# Changing a minibinder against an IS110 family transposase

The target is an IS110 family transposase from Bacillales, possibly a single domain of it.

Target sequence: MKDTIKYVGLDVSKEKIAVAIADEGRDEPRYWGMISNTPEAVKKLMKKLGNGENLRVCYEAGPTGYALYRLFLTLNIHCMVIAPSLIPKKPGERIKTDRRDSVRLAQLYRAG

Starting binder: SRERLRRIIRVGQRVFNKALHEYPDYGEDFQRMVEVAMKLLKTGSAEDFEELKDVLKKLPKKVRRMLMRIARENPGEFSDVLMRALREVEREQ

The predicted pose of the binder on its target:
């Protein structure tokens, strides 16, 4: 049976990654959790999430650079890096959390 | 105007990721390129156009040729300003 596409939003920091998932369709995105920012933890997460061909991963470019993008290339997993200058801003948002940002990224990628 | 901005963002994101795929070592340069191109699209200023050219001049010629190809393949306002800057850089060399 064919798995559905999962849009995976990653809020990447130096040491940690917050993970959210938006399944293909219109269901509410869900916060999956936090993992270490290491190749081993990322690989383990991708295996847990299912068939890599059905994973669509995204994160916003930032100070951690493109090492994570290059890792996804080696894993043959679709990865979109979002340029910060192309992210629509929400007016008045004062408090930022890794959970909220990861959910927003998954939603943005799924929306297209 | 919101539809225009959405189309510009869509093309910009597509150009960025296609460039990153072909030359992943230039990610920071492409990020800056997109930032300046978006600023230029908002301001229309000569200063921002010169800044875009300066960003592009730092790239190897092979990378600029790839950017021209990608921009041609992805038409729209984002690609138009990018192609104009790329052509000016090419003429100056």
């Amino acid at each position: 049976m064919k798995d559905t596409i999962k849009y995976v939003g990653l809020d990447v920091s130096k040491e940690k990654i917050a993970v959210a998932i938006a399944d293909e369709g219109r269901d509410e995105p869900r916060y999956w959790g936090m993992i270490s920012n290491t190749p081993e933890a990322v690989k383990k997460l991708m295996k847990k999430l299912g068939n890599g061909e059905n994973l669509r991963v995204c994160y916003e470019a930032g100070p951690t650079g493109y090492a994570l993008y290059r890792l996804f290339l080696t894993l043959n997993i679709h990865c979109m890096v979002i340029a910060p200058s192309l992210i629509p801003k929400k007016p008045g948002e004062r408090i930022k959390t890794d959970r909220r940002d990861s959910v927003r990224l998954a939603q943005l990628y799924r929306a297209g | 105007s919101r539809e225009r901005l959405r189309r510009i963002i869509r093309v910009g994101q597509r150009v960025f990721n296609k460039a990153l795929h072909e030359y992943p070592d230039y990610g920071e340069d492409f990020q800056r390129m997109v930032e300046v191109a978006m600023k230029l699209l908002k301001t229309g200023s000569a200063e921002d156009f010169e800044e875009l050219k300066d960003v592009l001049k730092k790239l190897p010629k092979k990378v600029r040729r790839m950017l021209m190809r990608i921009a041609r393949e992805n038409p729209g306002e984002f690609s138009d300003v990018l192609m104009r800057a790329l052509r000016e850089v090419e003429r100056e060399q």

Every structure here is modelled, and every verdict on binding is a prediction drawn from the modelled interface, not a measurement.

## 1. Asn17Tyr

Problem: What does Asn17Tyr do in the binder's first helix?

Solution: It is expected to hurt, so the starting design remains the parent. Both side chains rest on target Met80, but only asparagine hydrogen-bonds to the target's Val81 backbone. Losing that bond probably explains the cost.

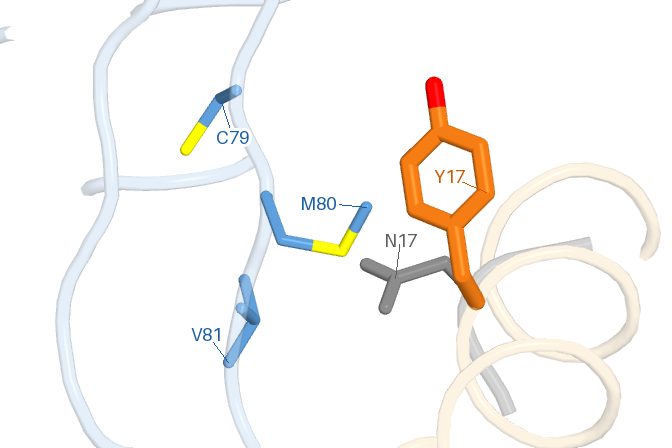
Asn17Tyr, with the old side chain gray, the new one orange, and target Cys79, Met80 and Val81 blue. Each close-up shows one of several predicted models, with close polar atoms joined by dashes; a bond that most other predictions lack is treated as absent in the text.

## 2. Glu28Asp

Problem: Does shortening an acid in the second helix, Glu28Asp, matter?

Solution: The predicted effect is neutral, and the parent stays. Glutamate lies against target Tyr66, which aspartate hardly reaches. A new contact between binder Gln31 and target Ala61 may compensate.

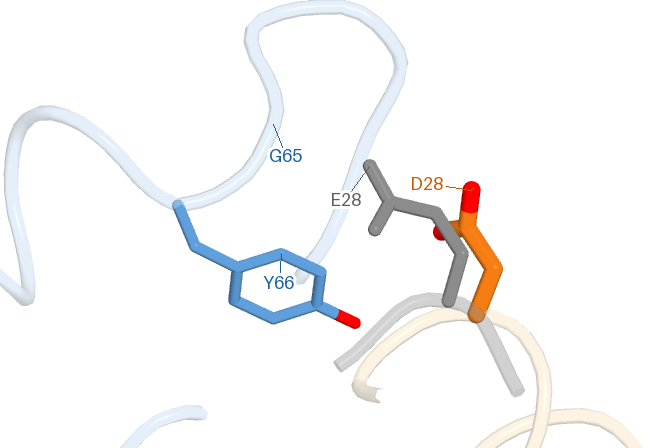
Glu28Asp beside target Gly65 and Tyr66.

## 3. His21Tyr

Problem: How does His21Tyr fare in the first helix?

Solution: It outperforms in silico and becomes the parent. Histidine only grazes target Tyr69 and Leu73, whereas tyrosine settles against Leu73. The larger ring may cover that hydrophobic side chain better, though this need not make the contact essential.

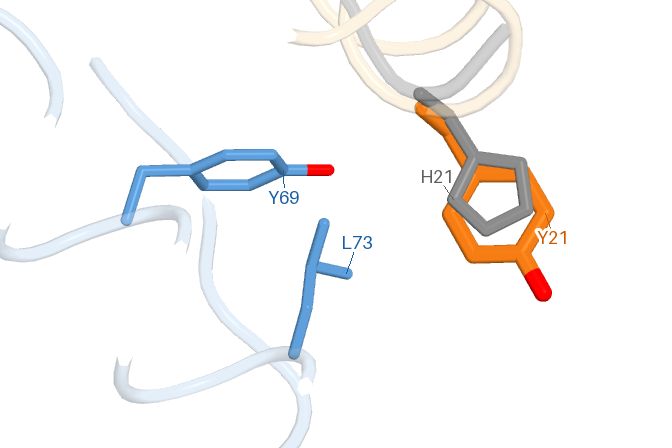
His21Tyr near target Tyr69 and Leu73.

## 4. Gln13Thr + Pro24Tyr

Problem: What follows from Gln13Thr + Pro24Tyr, in the first helix and the loop after it?

Solution: A predicted loss, so neither is kept. Threonine retains glutamine's contact with target Met80 but loses Leu86 and the hydrogen bond to the Ala83 backbone. Tyrosine keeps proline's contact with target Tyr69 and trades Leu73 for Arg70. Either change could be responsible.

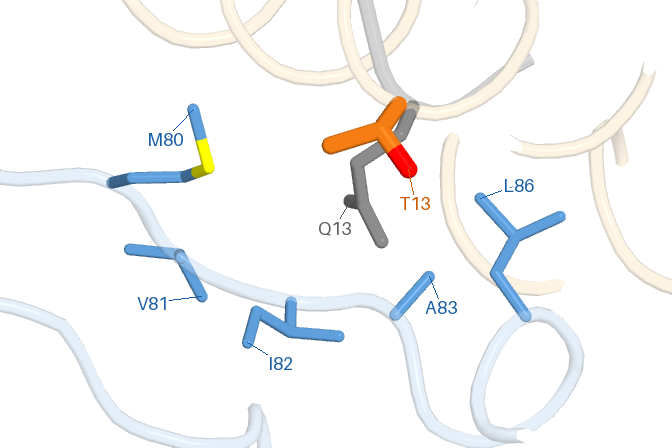
Gln13Thr with target Met80, Ala83 and Leu86.

## 5. Glu35Leu

Problem: What if Glu35Leu removes a charge from the second helix?

Solution: The predicted effect is negative, and glutamate stays. Both residues touch target Ser85, so the contacts offer no explanation. A polar side chain may simply suit this spot beside a serine.

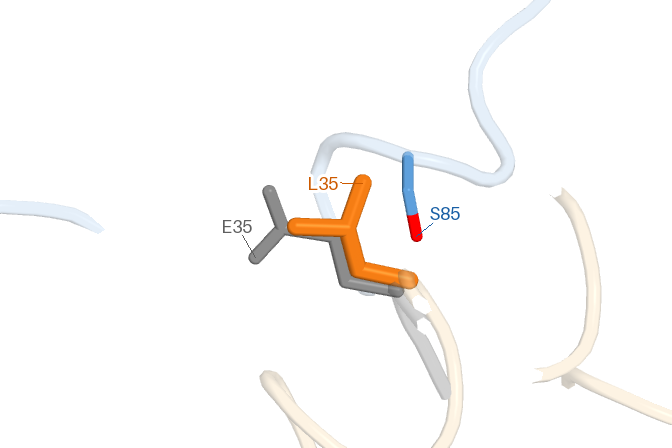
Glu35Leu next to target Ser85.

## 6. Val34His + Glu35Tyr

Problem: How does the second helix take two rings, Val34His + Glu35Tyr?

Solution: The mutant underperforms in silico and is dropped. Histidine meets target Ala83 where valine meets Leu86, and tyrosine leaves target Ser85 without finding a lasting partner. Binder Gln13 also loses target Leu86. Uncovering that leucine may matter, but the two changes cannot be separated here.

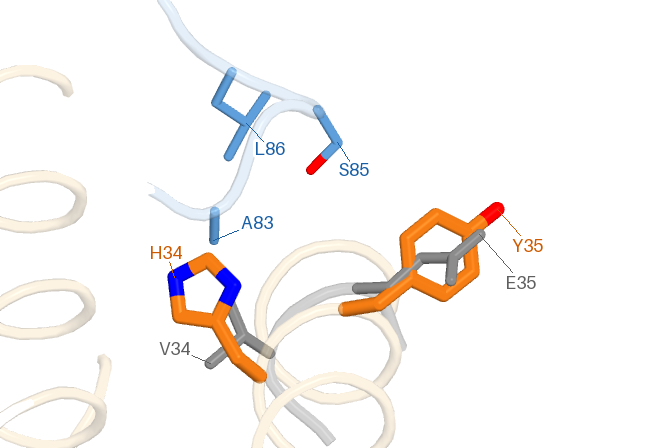
Val34His + Glu35Tyr with target Ala83, Ser85 and Leu86.

## 7. Leu20Val

Problem: What comes of trimming a first-helix side chain with Leu20Val?

Solution: It is expected to hurt, and leucine stays. Leucine spans target Tyr66, Tyr69 and Val81, while valine reaches only the tyrosines. Binder Pro24 and Glu28 lose contacts too. Valine seems too short to fill this hydrophobic patch.

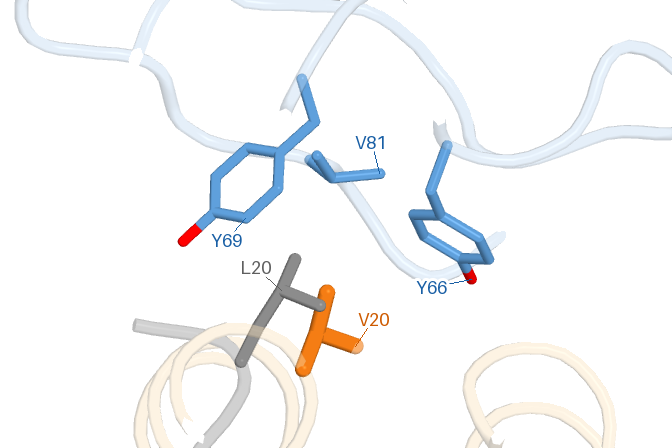
Leu20Val among target Tyr66, Tyr69 and Val81.

## 8. Leu20Arg

Problem: And a longer, charged residue there, Leu20Arg?

Solution: The predicted loss is large, and the parent stands. No reliable bound arrangement emerges, so the new contacts are unknown. Presumably the patch that holds leucine cannot repay the cost of burying a charge.

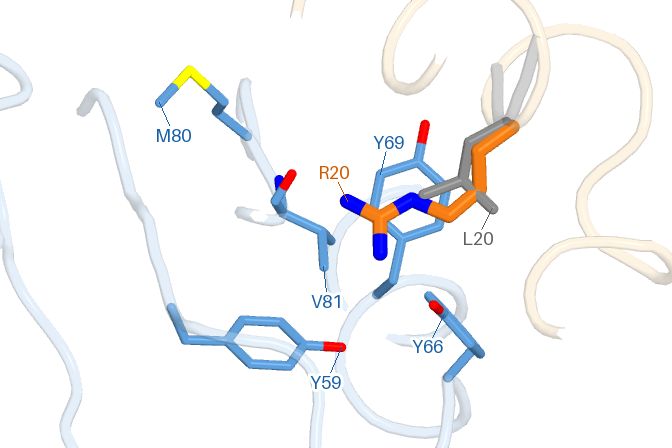
Leu20Arg laid onto the parent's pose, near target Tyr66, Tyr69 and Val81.

## 9. Val34Leu

Problem: What does one extra carbon do in Val34Leu?

Solution: It is expected to hurt badly, so valine stays. Valine sits against target Leu86, while leucine loses that contact and merely brushes Ala83. Both are hydrophobic, which suggests that this site selects for shape.

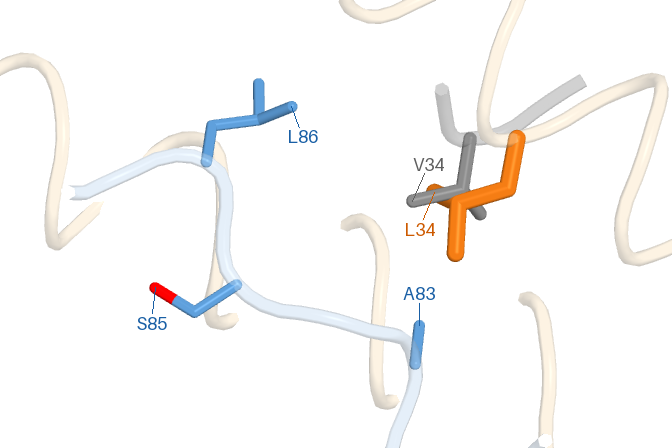
Val34Leu beside target Ala83, Ser85 and Leu86.

## 10. Ile9Glu

Problem: How does an acid in the first helix, Ile9Glu, compare?

Solution: It underperforms in silico and is set aside. Either residue contacts target Leu86, so the difference is probably chemical: a carboxylate beside leucine gives up some water and gains no polar partner.

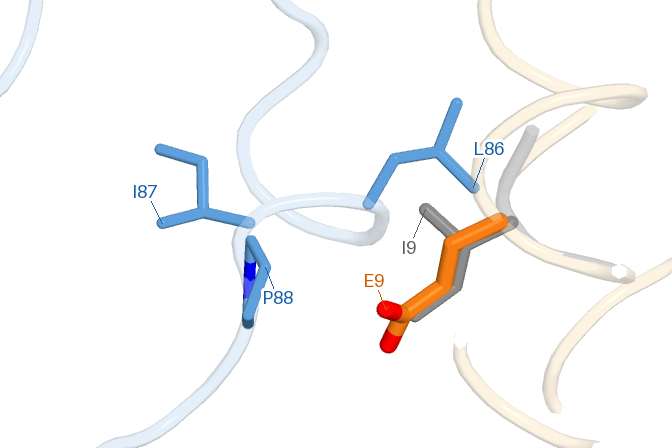
Ile9Glu near target Leu86, Ile87 and Pro88.

## 11. Gln31Val

Problem: What happens when Gln31Val replaces an amide in the second helix?

Solution: A predicted gain makes this the new parent. Valine keeps the contact with target Pro84 and gives up a hydrogen bond to Tyr66. Elsewhere, binder Asp25 forms a salt bridge with target Arg70, while binder Phe16 and Pro24 lose some packing. The benefit may come from this wider rearrangement.

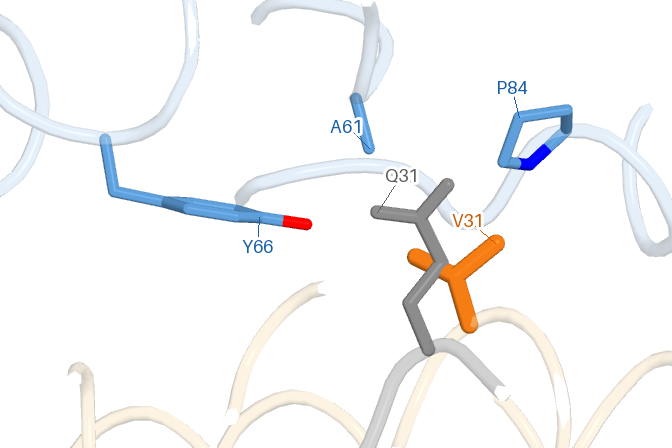
Gln31Val with target Ala61, Tyr66 and Pro84.

## 12. Val31Tyr

Problem: How about a ring at that position, Val31Tyr?

Solution: The predicted effect is strongly negative, and valine remains. Tyrosine still touches target Pro84 and adds Ala61, so the contacts alone do not account for this. The ring may be too bulky beside these target loops.

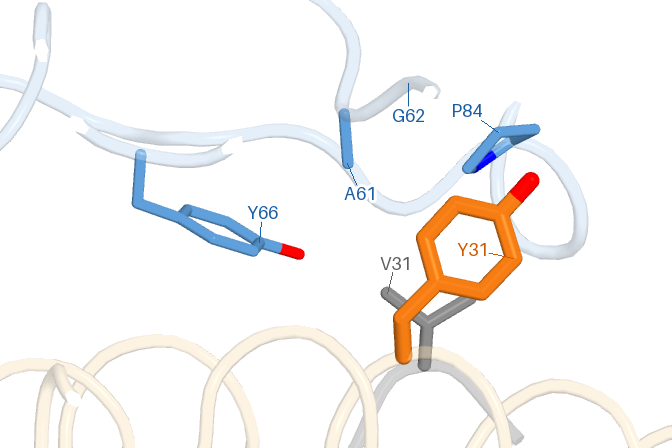
Val31Tyr among target Ala61, Gly62, Tyr66 and Pro84.

## 13. Gln13Phe

Problem: Back in the first helix, what does Gln13Phe bring?

Solution: It brings a predicted loss and is discarded. Glutamine touches target Met80, Ile82 and Leu86 and hydrogen-bonds to the backbone of Val81 and Ala83. Phenylalanine reaches target Leu108 but gives up Met80 and the hydrogen bonds, apparently a poor trade.

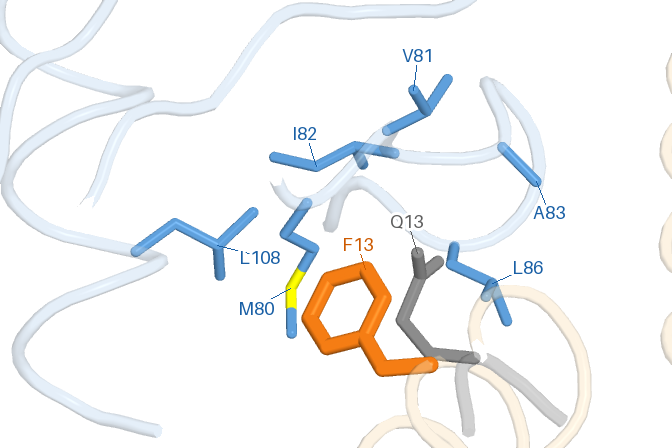
Gln13Phe with target Met80, Ile82, Leu86 and Leu108.

## 14. Gln13Ile

Problem: Where does the branched alternative, Gln13Ile, land?

Solution: It ties in silico, leaving the parent in place. Isoleucine loses the backbone bonds and target Ile82 but holds Met80 and Leu86. Well-placed hydrophobic packing can seemingly stand in for those bonds.

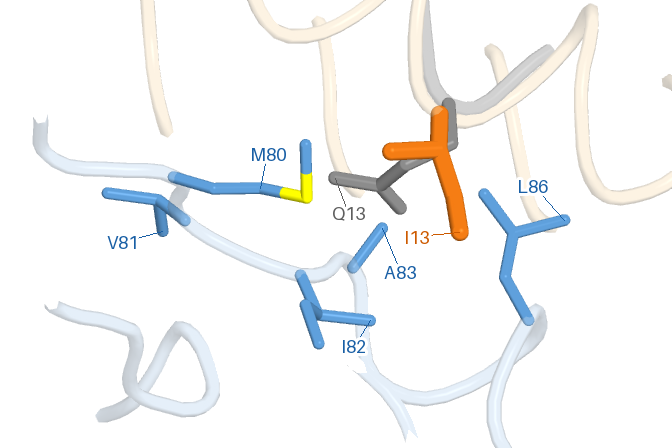
Gln13Ile with target Met80, Ile82 and Leu86.

## 15. Gln13Trp + Glu28Asp

Problem: What results from changing both helices with Gln13Trp + Glu28Asp?

Solution: The pair is expected to help, and both carry forward. Tryptophan keeps target Met80, Ile82 and Leu86, adds Leu108 and Tyr109, and replaces glutamine's hydrogen bonds with one to the Leu86 backbone. Aspartate hydrogen-bonds to target Tyr66, where glutamate only packs, and binder Arg10 gains a bond to the target's Gly112 backbone. Since Glu28Asp alone is neutral in an earlier parent, tryptophan's broad ring and NH donor are the likelier cause, though the two may cooperate.

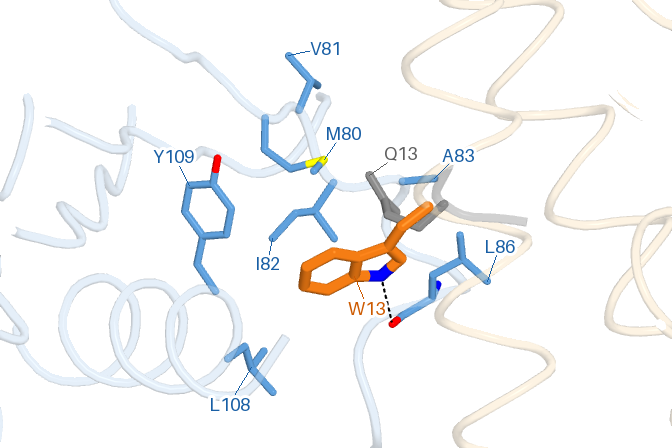
Gln13Trp among target Met80, Ile82, Leu86, Leu108 and Tyr109.

## 16. Leu20Phe + Asp28Leu

Problem: What does the added hydrophobic bulk of Leu20Phe + Asp28Leu do?

Solution: The mutant underperforms sharply in silico and is dropped. Phenylalanine keeps target Tyr66, Tyr69 and Val81. The new leucine lies against target Tyr66, with a backbone hydrogen bond in place of aspartate's bond, and binder Glu35 loses target Ser85. Crowding around Tyr66 is plausible, but neither change can be singled out.

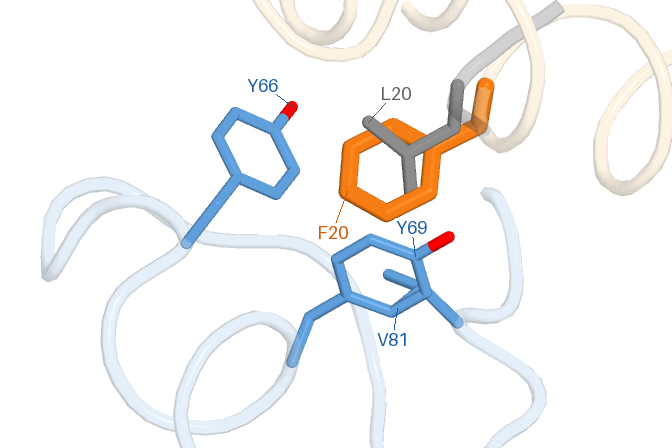
Leu20Phe facing target Tyr66, Tyr69 and Val81.

## 17. Tyr21Phe

Problem: Does removing a hydroxyl with Tyr21Phe make a difference?

Solution: Essentially none is predicted, and tyrosine stays. Both rings lean on target Leu73, so the hydroxyl appears dispensable.

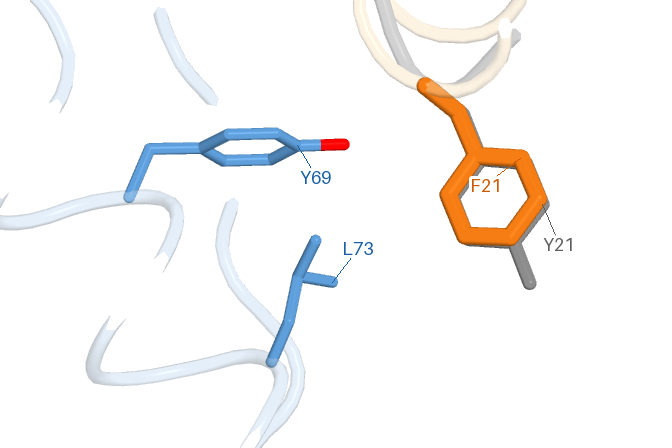
Tyr21Phe near target Tyr69 and Leu73.

## 18. Trp13Ser

Problem: What is the effect of a small polar residue, Trp13Ser?

Solution: It is expected to hurt, so tryptophan is retained. Serine only skims target Met80 and Leu86. Tryptophan's broad packing and hydrogen bond vanish, as does the bond from binder Arg10 to target Gly112. This supports a contribution from tryptophan itself.

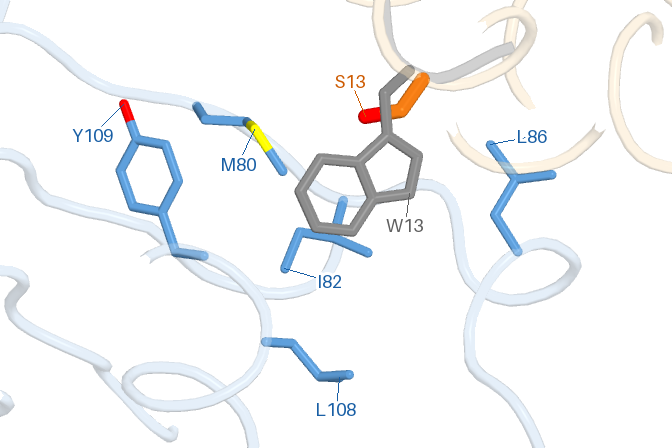
Trp13Ser with target Met80, Ile82, Leu86, Leu108 and Tyr109.

## 19. Tyr21Glu + Ala71Leu

Problem: How does Tyr21Glu + Ala71Leu, in the first and fourth helices, compare?

Solution: The prediction is about level, and the parent stays. Glutamate loses target Leu73 and scarcely meets Tyr69, while binder position 71 has no stable target contact either way. A new backbone hydrogen bond between binder Glu35 and target Ser85 may compensate, or the Leu73 contact may matter little.

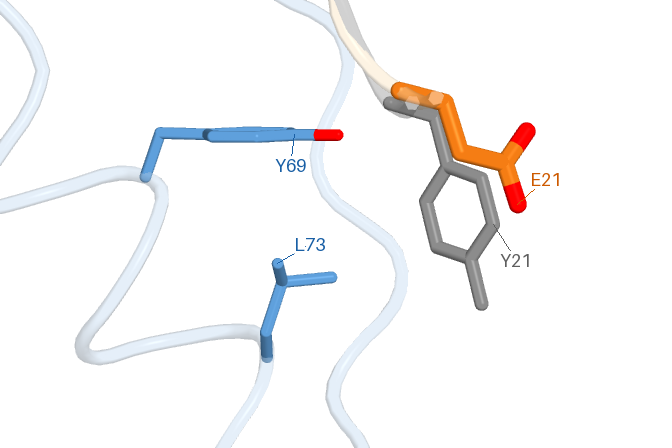
Tyr21Glu near target Tyr69 and Leu73.

## What this target wants

The best design is the mutant from Problem 15. It carries Gln13Trp + His21Tyr + Glu28Asp + Gln31Val and far outperforms the start in silico, with a confidently modelled interface.

Final binder: SRERLRRIIRVGWRVFNKALYEYPDYGDDFVRMVEVAMKLLKTGSAEDFEELKDVLKKLPKKVRRMLMRIARENPGEFSDVLMRALREVEREQ

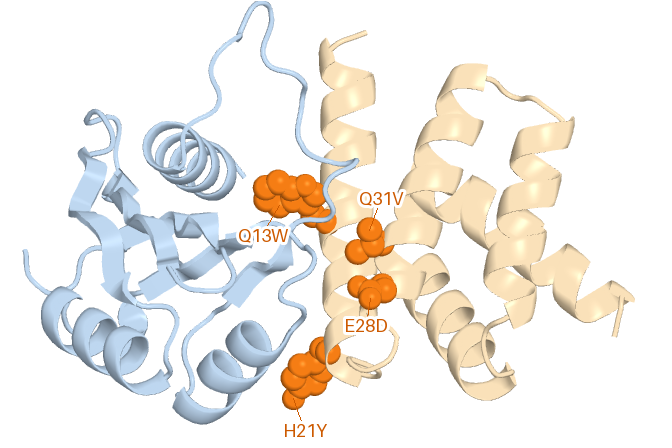
The final complex, with the target pale blue, the binder pale orange and side chains that differ from the start as orange spheres.

The predictions favor closely fitted hydrophobic side chains on two helices. Binder Trp13 stretches across target Met80, Ile82, Leu86, Leu108 and Tyr109. Binder Leu20 fills the patch of target Tyr66, Tyr69 and Val81, with binder Phe16 alongside, and binder Ile9, Val34 and Met38 surround target Leu86. Valine is preferred at binder position 31, although its contact with target Pro84 is absent from the final model. Tyrosine or phenylalanine suits position 21, where a ring may not be essential.

Polar binder residues complete the modelled interface: Asn17 and Arg10 bond to the target backbone, Asp25 pairs with target Arg70, Asp28 bonds to target Tyr66, and Glu35 lies against target Ser85.

On the binder, the predictions argue against an acid at 9, serine or phenylalanine at 13, tyrosine at 17 or 31, valine or arginine at 20, and leucine at 34 or 35.